# Side-chain replacements in a minibinder against an RNA-binding domain protein

The target was the rRNA small subunit methyltransferase F RNA-binding PUA-like domain-containing protein from Thermococci.

Target sequence: MDVRELLIEQYGYAPDDLVLEVRGKRIYAYKPCELKEEGHEGIYIGAIEKDGIRLTIEGAFIIGPKAEKNVIELDDEKARAWMSGKDVEVGVKGNAWVILKWRNFWLGGGKLVDGVVKNYVPKERRLVL

Starting binder: MSETLVPALVVDREEEELYPAEIDTDEYEEAREAVKQLELWGDIPAVVPIKLGDKIIFLVKQQ

Structure prediction before any mutation:
């Protein structure tokens, strides 16, 4: 199952107008042809995990606004905890890769397991080092 | 004009706060460069991170 099919299965949407390129476990997005002339590596939008695709913050901004499922909205307290590198409790059962939304922002992907979303925010992007 | 203000998500490590902001791209060279990158994406929703001191700022491409 290719990356585009996985994104549709997991989130209900994959961008039609971007090239999605896999380099190792990482997925990069770029516009066809013209962006490559700028020495452009594309945007790192997600990582391939054993059981699906985990989105970065950049990937969540591209996919989240058009996603049809697996979007979890955080309140202010939980968004702050999430961006501090903490797992967050949510009132949603299930086991899935999800996209976290706070207000009109997209805070990246996480793994929902038994009512808790496991944190993957990179250390260099966290509120607290 | 007023359109030099770009919406952003700010990760403020000094204050330990997460907040929305508008960033004046005329005030910061880093923001001007990030807007150039956002312009390459055209209509695609995107975000470009920049670092200003103890802040990580995600400049948001809006429609």

All structures and binding outcomes here were computed, not measured.

## Trial 1

The binder received Arg13Tyr and Ile56Phe. Its loop residue Arg13 had hydrogen-bonded to the backbone of target Glu124 and Arg126 and lain against Leu127 and Leu129; Ile56, in strand 4, had touched target Arg125.

The mutant was predicted to bind far less avidly than the starting design. Phe56 still met Arg125, but Tyr13 lost Arg126 and Leu129, probably loosening the hold on the target's tail.

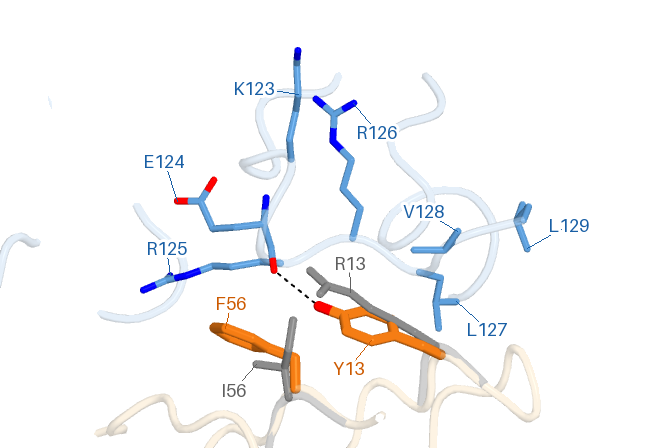
Arg13Tyr and Ile56Phe beside target residues Lys123 to Leu129, with old side chains gray, new ones orange and the target blue. Dashes in these pictures mark polar contacts in a single prediction; the discussion ignores those that don't recur across predictions.

## Trial 2

Arg13Asn, in that same loop, came with Glu16Lys and Ile44Phe. Glu16, in strand 2, had grazed target Arg80, Leu127 and Val128; loop residue Ile44 had touched target Leu18, Lys31 and Ile62.

Predicted affinity rose, making this the best design so far. Asn13 hydrogen-bonded to the backbone of target Arg126 and Val128. Lys16 bonded to Val128's backbone and, through its own, to Arg80, while Phe44 met target Asp17 and Leu18. The new bonds plausibly secured the tail, though no replacement was isolated.

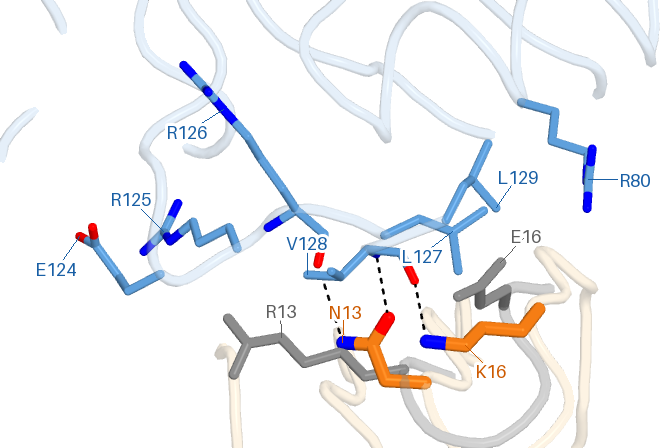
Arg13Asn and Glu16Lys with target Arg80 and Glu124 to Leu129.

## Trial 3

Leu40Met changed a helix residue that had brushed target Lys31 and Glu34, and Ile56Glu changed the neighbor of target Arg125.

The variant was modelled as binding about as tightly as the best design so far, and was not kept. Met40 made no lasting contact, while Glu56 formed a salt bridge with Arg125. The cost of stripping water from those charges may have offset their attraction.

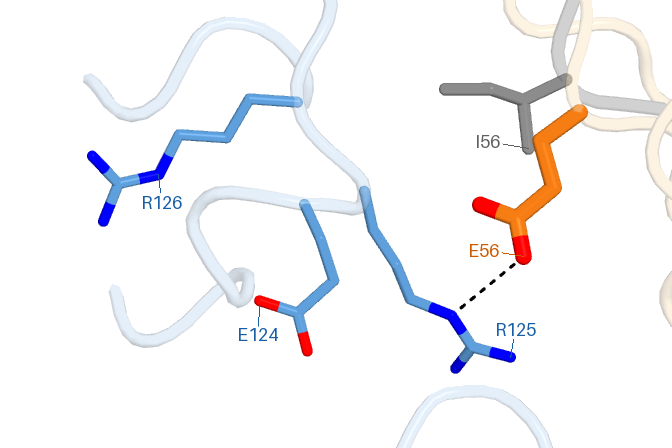
Ile56Glu with target Glu124, Arg125 and Arg126.

## Trial 4

Ala46Leu and Val47Ala lay in strand 3. Ala46 had lacked a steady partner, whereas Val47 had touched target Ile57, Glu58 and Phe61.

The pair made the binder stickier in the prediction, and both were carried forward. Leu46 reached target Ile43, and Ala47 retained only Phe61. Shifting hydrophobic bulk along the strand perhaps suited this surface better.

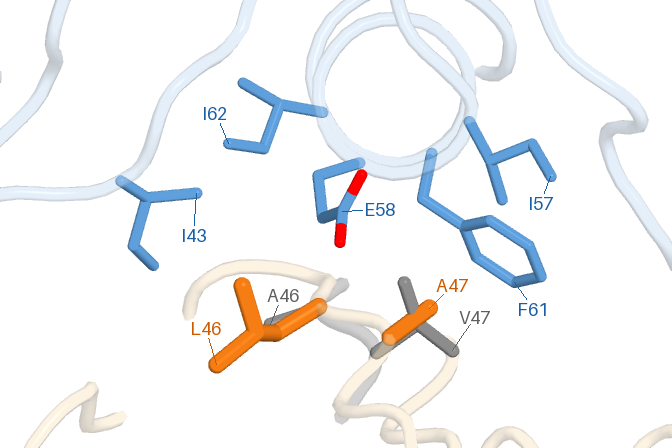
Ala46Leu and Val47Ala with target Ile43, Ile57, Glu58, Phe61 and Ile62.

## Trial 5

Asp12Glu, Glu33Gly and Phe58Met came together. Asp12, in strand 1, had skimmed target Leu127, and helical Glu33 had no regular partner. Phe58, in strand 4, had rested on target Ile57 and Arg125.

The predicted result was sharply reduced binding, with no reliable placement of the binder. Losing the flat ring may have mattered, as may putting flexible glycine in a helix.

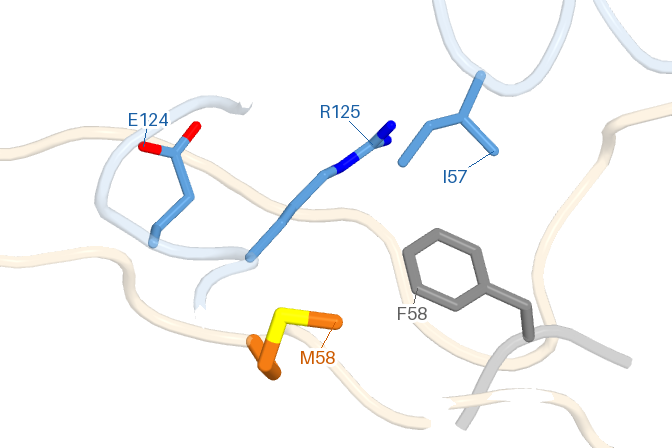
Phe58Met, laid onto the earlier pose, with target Ile57, Glu124 and Arg125.

## Trial 6

Leu18Tyr was paired with Lys36Asn. Binder Leu18, in strand 2, had nestled against target Ala79, Met83 and Trp102; helical Lys36 had made no stable contact.

The mutant was expected to bind much less avidly than the best design so far, and its position was uncertain. Tyrosine was possibly too bulky for that hydrophobic patch.

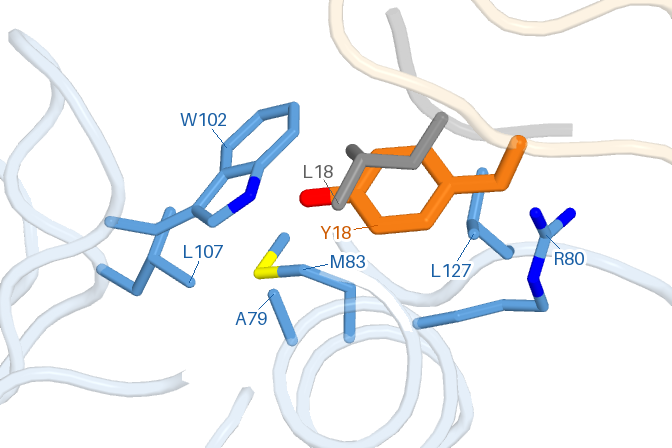
Leu18Tyr with target Ala79, Arg80, Met83, Trp102, Leu107 and Leu127.

## Trial 7

Asp12Gln and Lys16Arg altered the binder's light contact with target Leu127 and the residue bonded to target Arg80 and Val128.

Computed affinity fell steeply, and no dependable complex emerged. Both side chains grew, perhaps disturbing the turn around binder Asn13, but the contacts offered no firm explanation.

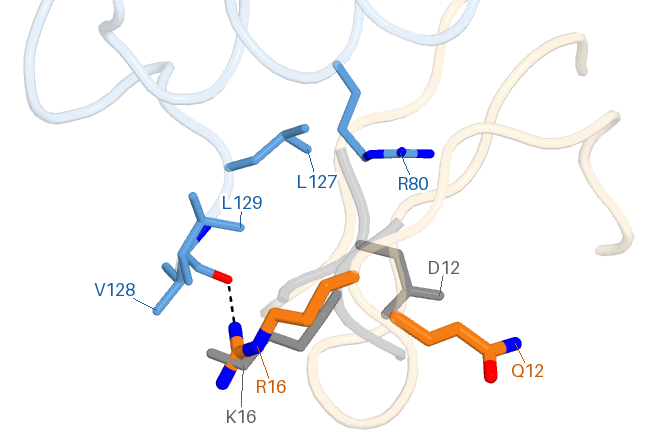
Asp12Gln and Lys16Arg with target Arg80, Leu127, Val128 and Leu129.

## Trial 8

Pro45Val, Ala47Leu and Gln63Met were combined. Loop residue Pro45 had grazed target Phe61, Ile62 and Pro65, Ala47 had touched Phe61, and terminal Gln63 had lacked a partner.

The variant was predicted to bind far less tightly than the best design so far. Val45 met Phe61 and Pro65, Leu47 added target Ile57, and Met63 remained unengaged. Crowding at 47 or the loss of proline's rigidity could have outweighed the added contact.

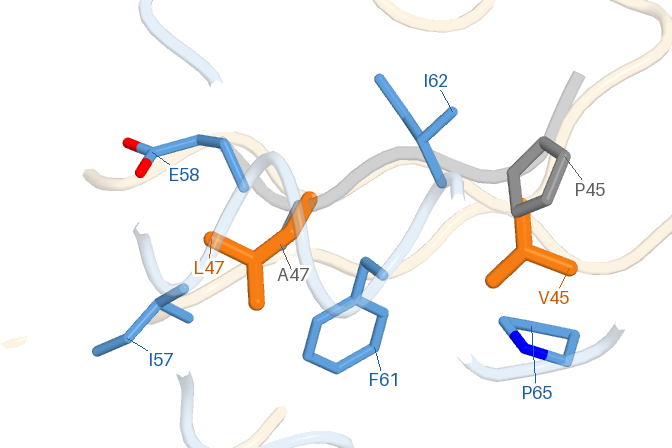
Pro45Val and Ala47Leu with target Ile57, Glu58, Phe61, Ile62 and Pro65.

## Trial 9

Leu18Trp and Phe58Tyr enlarged the binder residues facing, respectively, target Ala79, Met83 and Trp102, and target Ile57 and Arg125.

They left the modelled binder much less sticky. Yet Trp18 additionally reached target Arg80 and Leu107, and Tyr58 hydrogen-bonded to Arg125. These contacts did not explain the loss, though the earlier tyrosine trial also suggested that position 18 disfavored large rings.

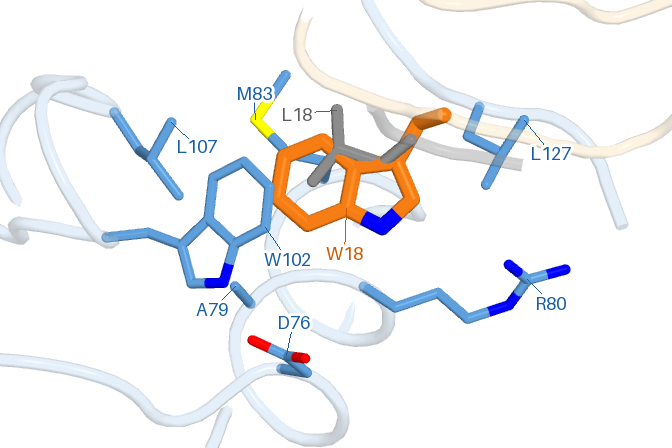
Leu18Trp with target Asp76, Ala79, Arg80, Met83, Trp102, Leu107 and Leu127.

## Trial 10

Asn13Ala came with Pro20Asn. Asn13 had bonded to the backbone of target Arg126 and Val128; Pro20, in strand 2, had lain against target Trp102 and Phe105.

The prediction was greatly reduced binding, without a trustworthy docked arrangement. Alanine's side chain cannot hydrogen-bond, and asparagine is a polar partner for aromatic rings, so either could have contributed.

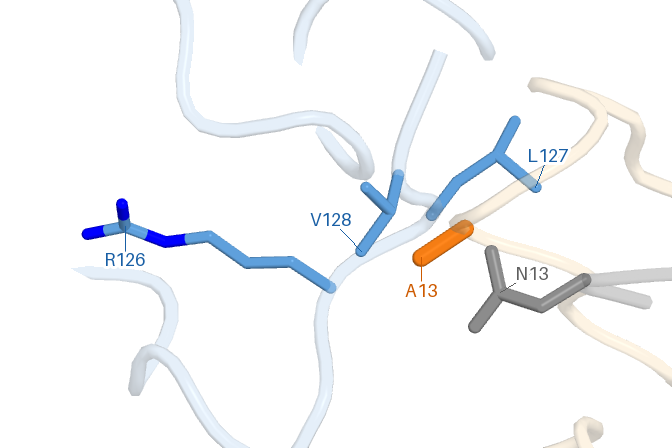
Asn13Ala, overlaid on the earlier pose, with target Arg126, Leu127 and Val128.

## Trial 11

The replacements were Leu9Trp and Tyr19Phe. Leu9, in strand 1, had sat against target Trp102 and Phe105, while Tyr19, in strand 2, had only brushed Trp102.

The mutant was expected to bind far less avidly than the best design so far and could not be placed with confidence. The larger change, at 9, may have crowded the target's rings.

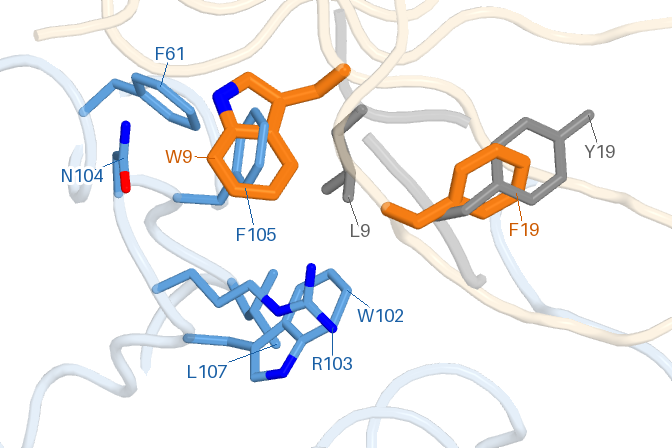
Leu9Trp and Tyr19Phe, laid onto the earlier pose, with target Phe61, Trp102 to Phe105 and Leu107.

## Trial 12

Glu17Gln accompanied Phe58Arg. Glu17, in strand 2, had formed a salt bridge with target Arg80; Phe58 had covered target Ile57 and Arg125.

Predicted affinity dropped heavily. The binder shifted, Gln17 merely grazed target Leu127, and Arg58 kept Ile57 but stood near the positive Arg125. A lost attraction and a new repulsion were both likely causes.

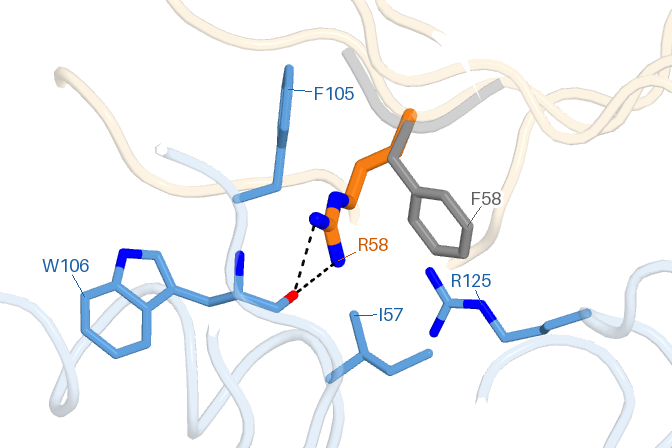
Phe58Arg with target Ile57, Phe105, Trp106 and Arg125.

## Trial 13

Ala47Lys and Pro49Glu changed strand 3, where Ala47 had met target Phe61 and Pro49 had skimmed target Glu58 and Arg125.

The variant was computed to bind much less tightly than the best design so far, with no convincing binding position. Lysine was probably too long and polar beside Phe61, and Glu49 might have repelled Glu58.

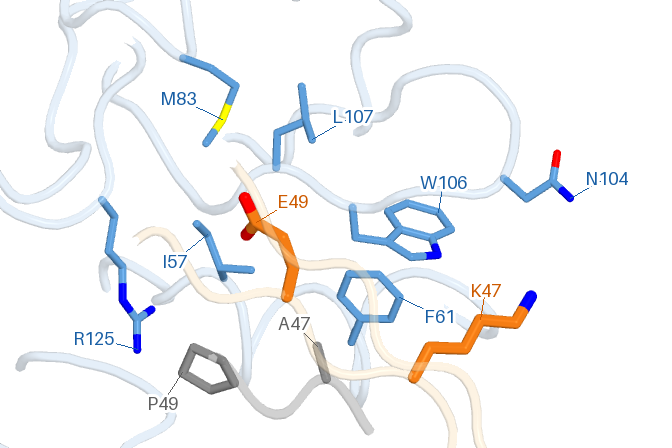
Ala47Lys and Pro49Glu, overlaid on the earlier pose, with target Ile57, Phe61, Met83, Trp106 and Arg125.

## Trial 14

Leu18Ile was joined by Phe44Asp. Binder Leu18 had contacted target Ala79, Met83 and Trp102; Phe44 had touched target Asp17, Leu18 and Lys31.

These made the binder stickier in the model, and both were retained. Ile18 kept its partners and added target Arg80. Asp44 formed a salt bridge with Lys31 despite lying near the negative Asp17. Binder Trp41 gained a backbone hydrogen bond to Lys31, and Pro45 and Leu46 settled against target Pro65 and Ile62, respectively. The charge pairing, isoleucine's preference for strands, or both may have helped.

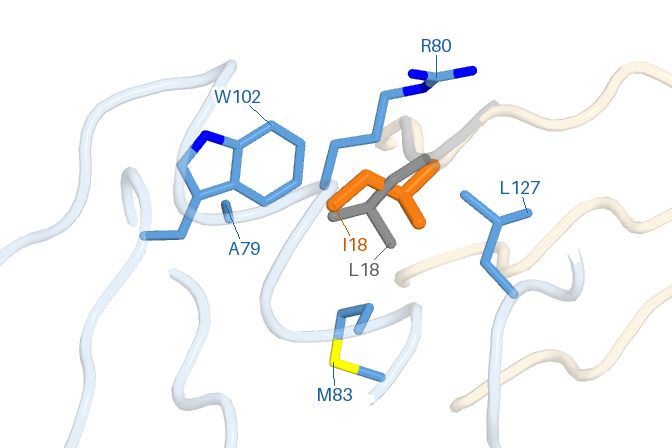
Leu18Ile with target Ala79, Arg80, Met83, Trp102 and Leu127.

## Trial 15

Tyr19Lys and Pro20Leu altered strand 2, where Tyr19 had grazed target Trp102 and Pro20 had touched target Phe105.

The predicted effect was reduced binding. Lys19 remained peripheral, while Leu20 spread across target Trp102, Arg103 and Phe105. Since a variant with asparagine at 20 also fared poorly, proline's shape may have mattered more than contact area.

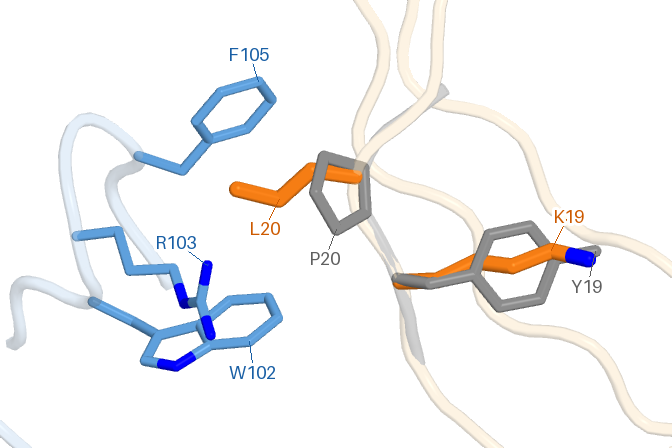
Tyr19Lys and Pro20Leu with target Trp102, Arg103 and Phe105.

## Trial 16

Asn13Tyr came with Gln63Tyr. Asn13 had gripped the backbone of target Arg126 and Val128, whereas Gln63 had no persistent contact.

The mutant was predicted to bind far less avidly than the best design so far. Tyr63 touched target Pro65 and hydrogen-bonded to Lys66. Tyr13 bonded to the backbone of target Glu124 instead of its former partners, and binder Lys16 lost its bond to Val128. As in trial 1, tyrosine seemed to disrupt the hold on the tail.

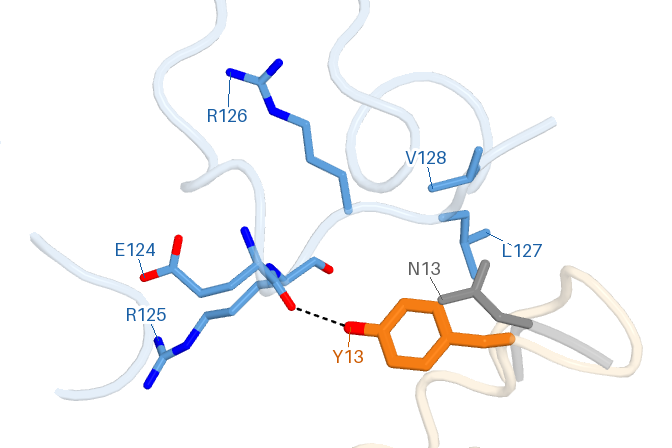
Asn13Tyr with target Glu124 to Val128.

## The final design

The best design overall came from trial 14. It carried Arg13Asn, Glu16Lys, Leu18Ile, Ile44Asp, Ala46Leu and Val47Ala, had a confidently modelled interface, and was predicted to bind far better than the start.

Final binder: MSETLVPALVVDNEEKEIYPAEIDTDEYEEAREAVKQLELWGDDPLAVPIKLGDKIIFLVKQQ

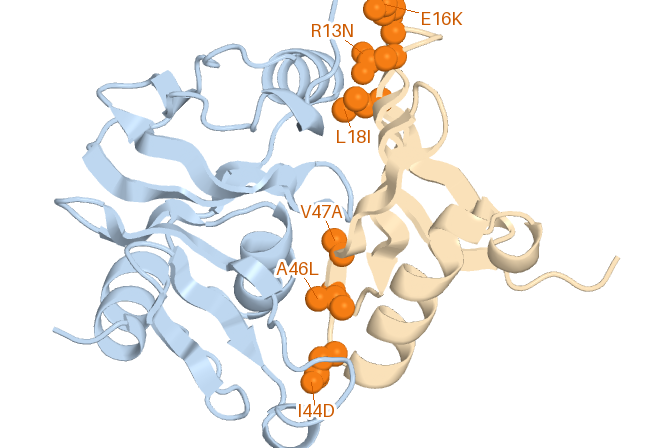
The final complex, with the target pale blue, the binder pale orange and side chains differing from the start as orange spheres.

## What the predictions favored

Because replacements came in groups, these preferences were inferences. At the target's tail, the predictions favored binder Asn13 and Lys16 for hydrogen bonds to the backbone. They favored acidic side chains at binder positions 17 and 44, opposite target Arg80 and Lys31.

Hydrophobic contacts appeared to need the right size. Binder Ile18 suited target Ala79, Met83 and Trp102, while Leu9 and Pro20 suited Phe105. Leu46 and the unvaried Trp41 covered target Ile43 and Ile62, small Ala47 faced Phe61, and Phe58 lay against Ile57 and Arg125.

The predictions argued against tyrosine or alanine at binder position 13, large rings at 9 and 18, long side chains at 12 and 47, and replacing Pro20 or Phe58, especially with a positive charge beside target Arg125. Extra contacts alone did not ensure stronger predicted binding.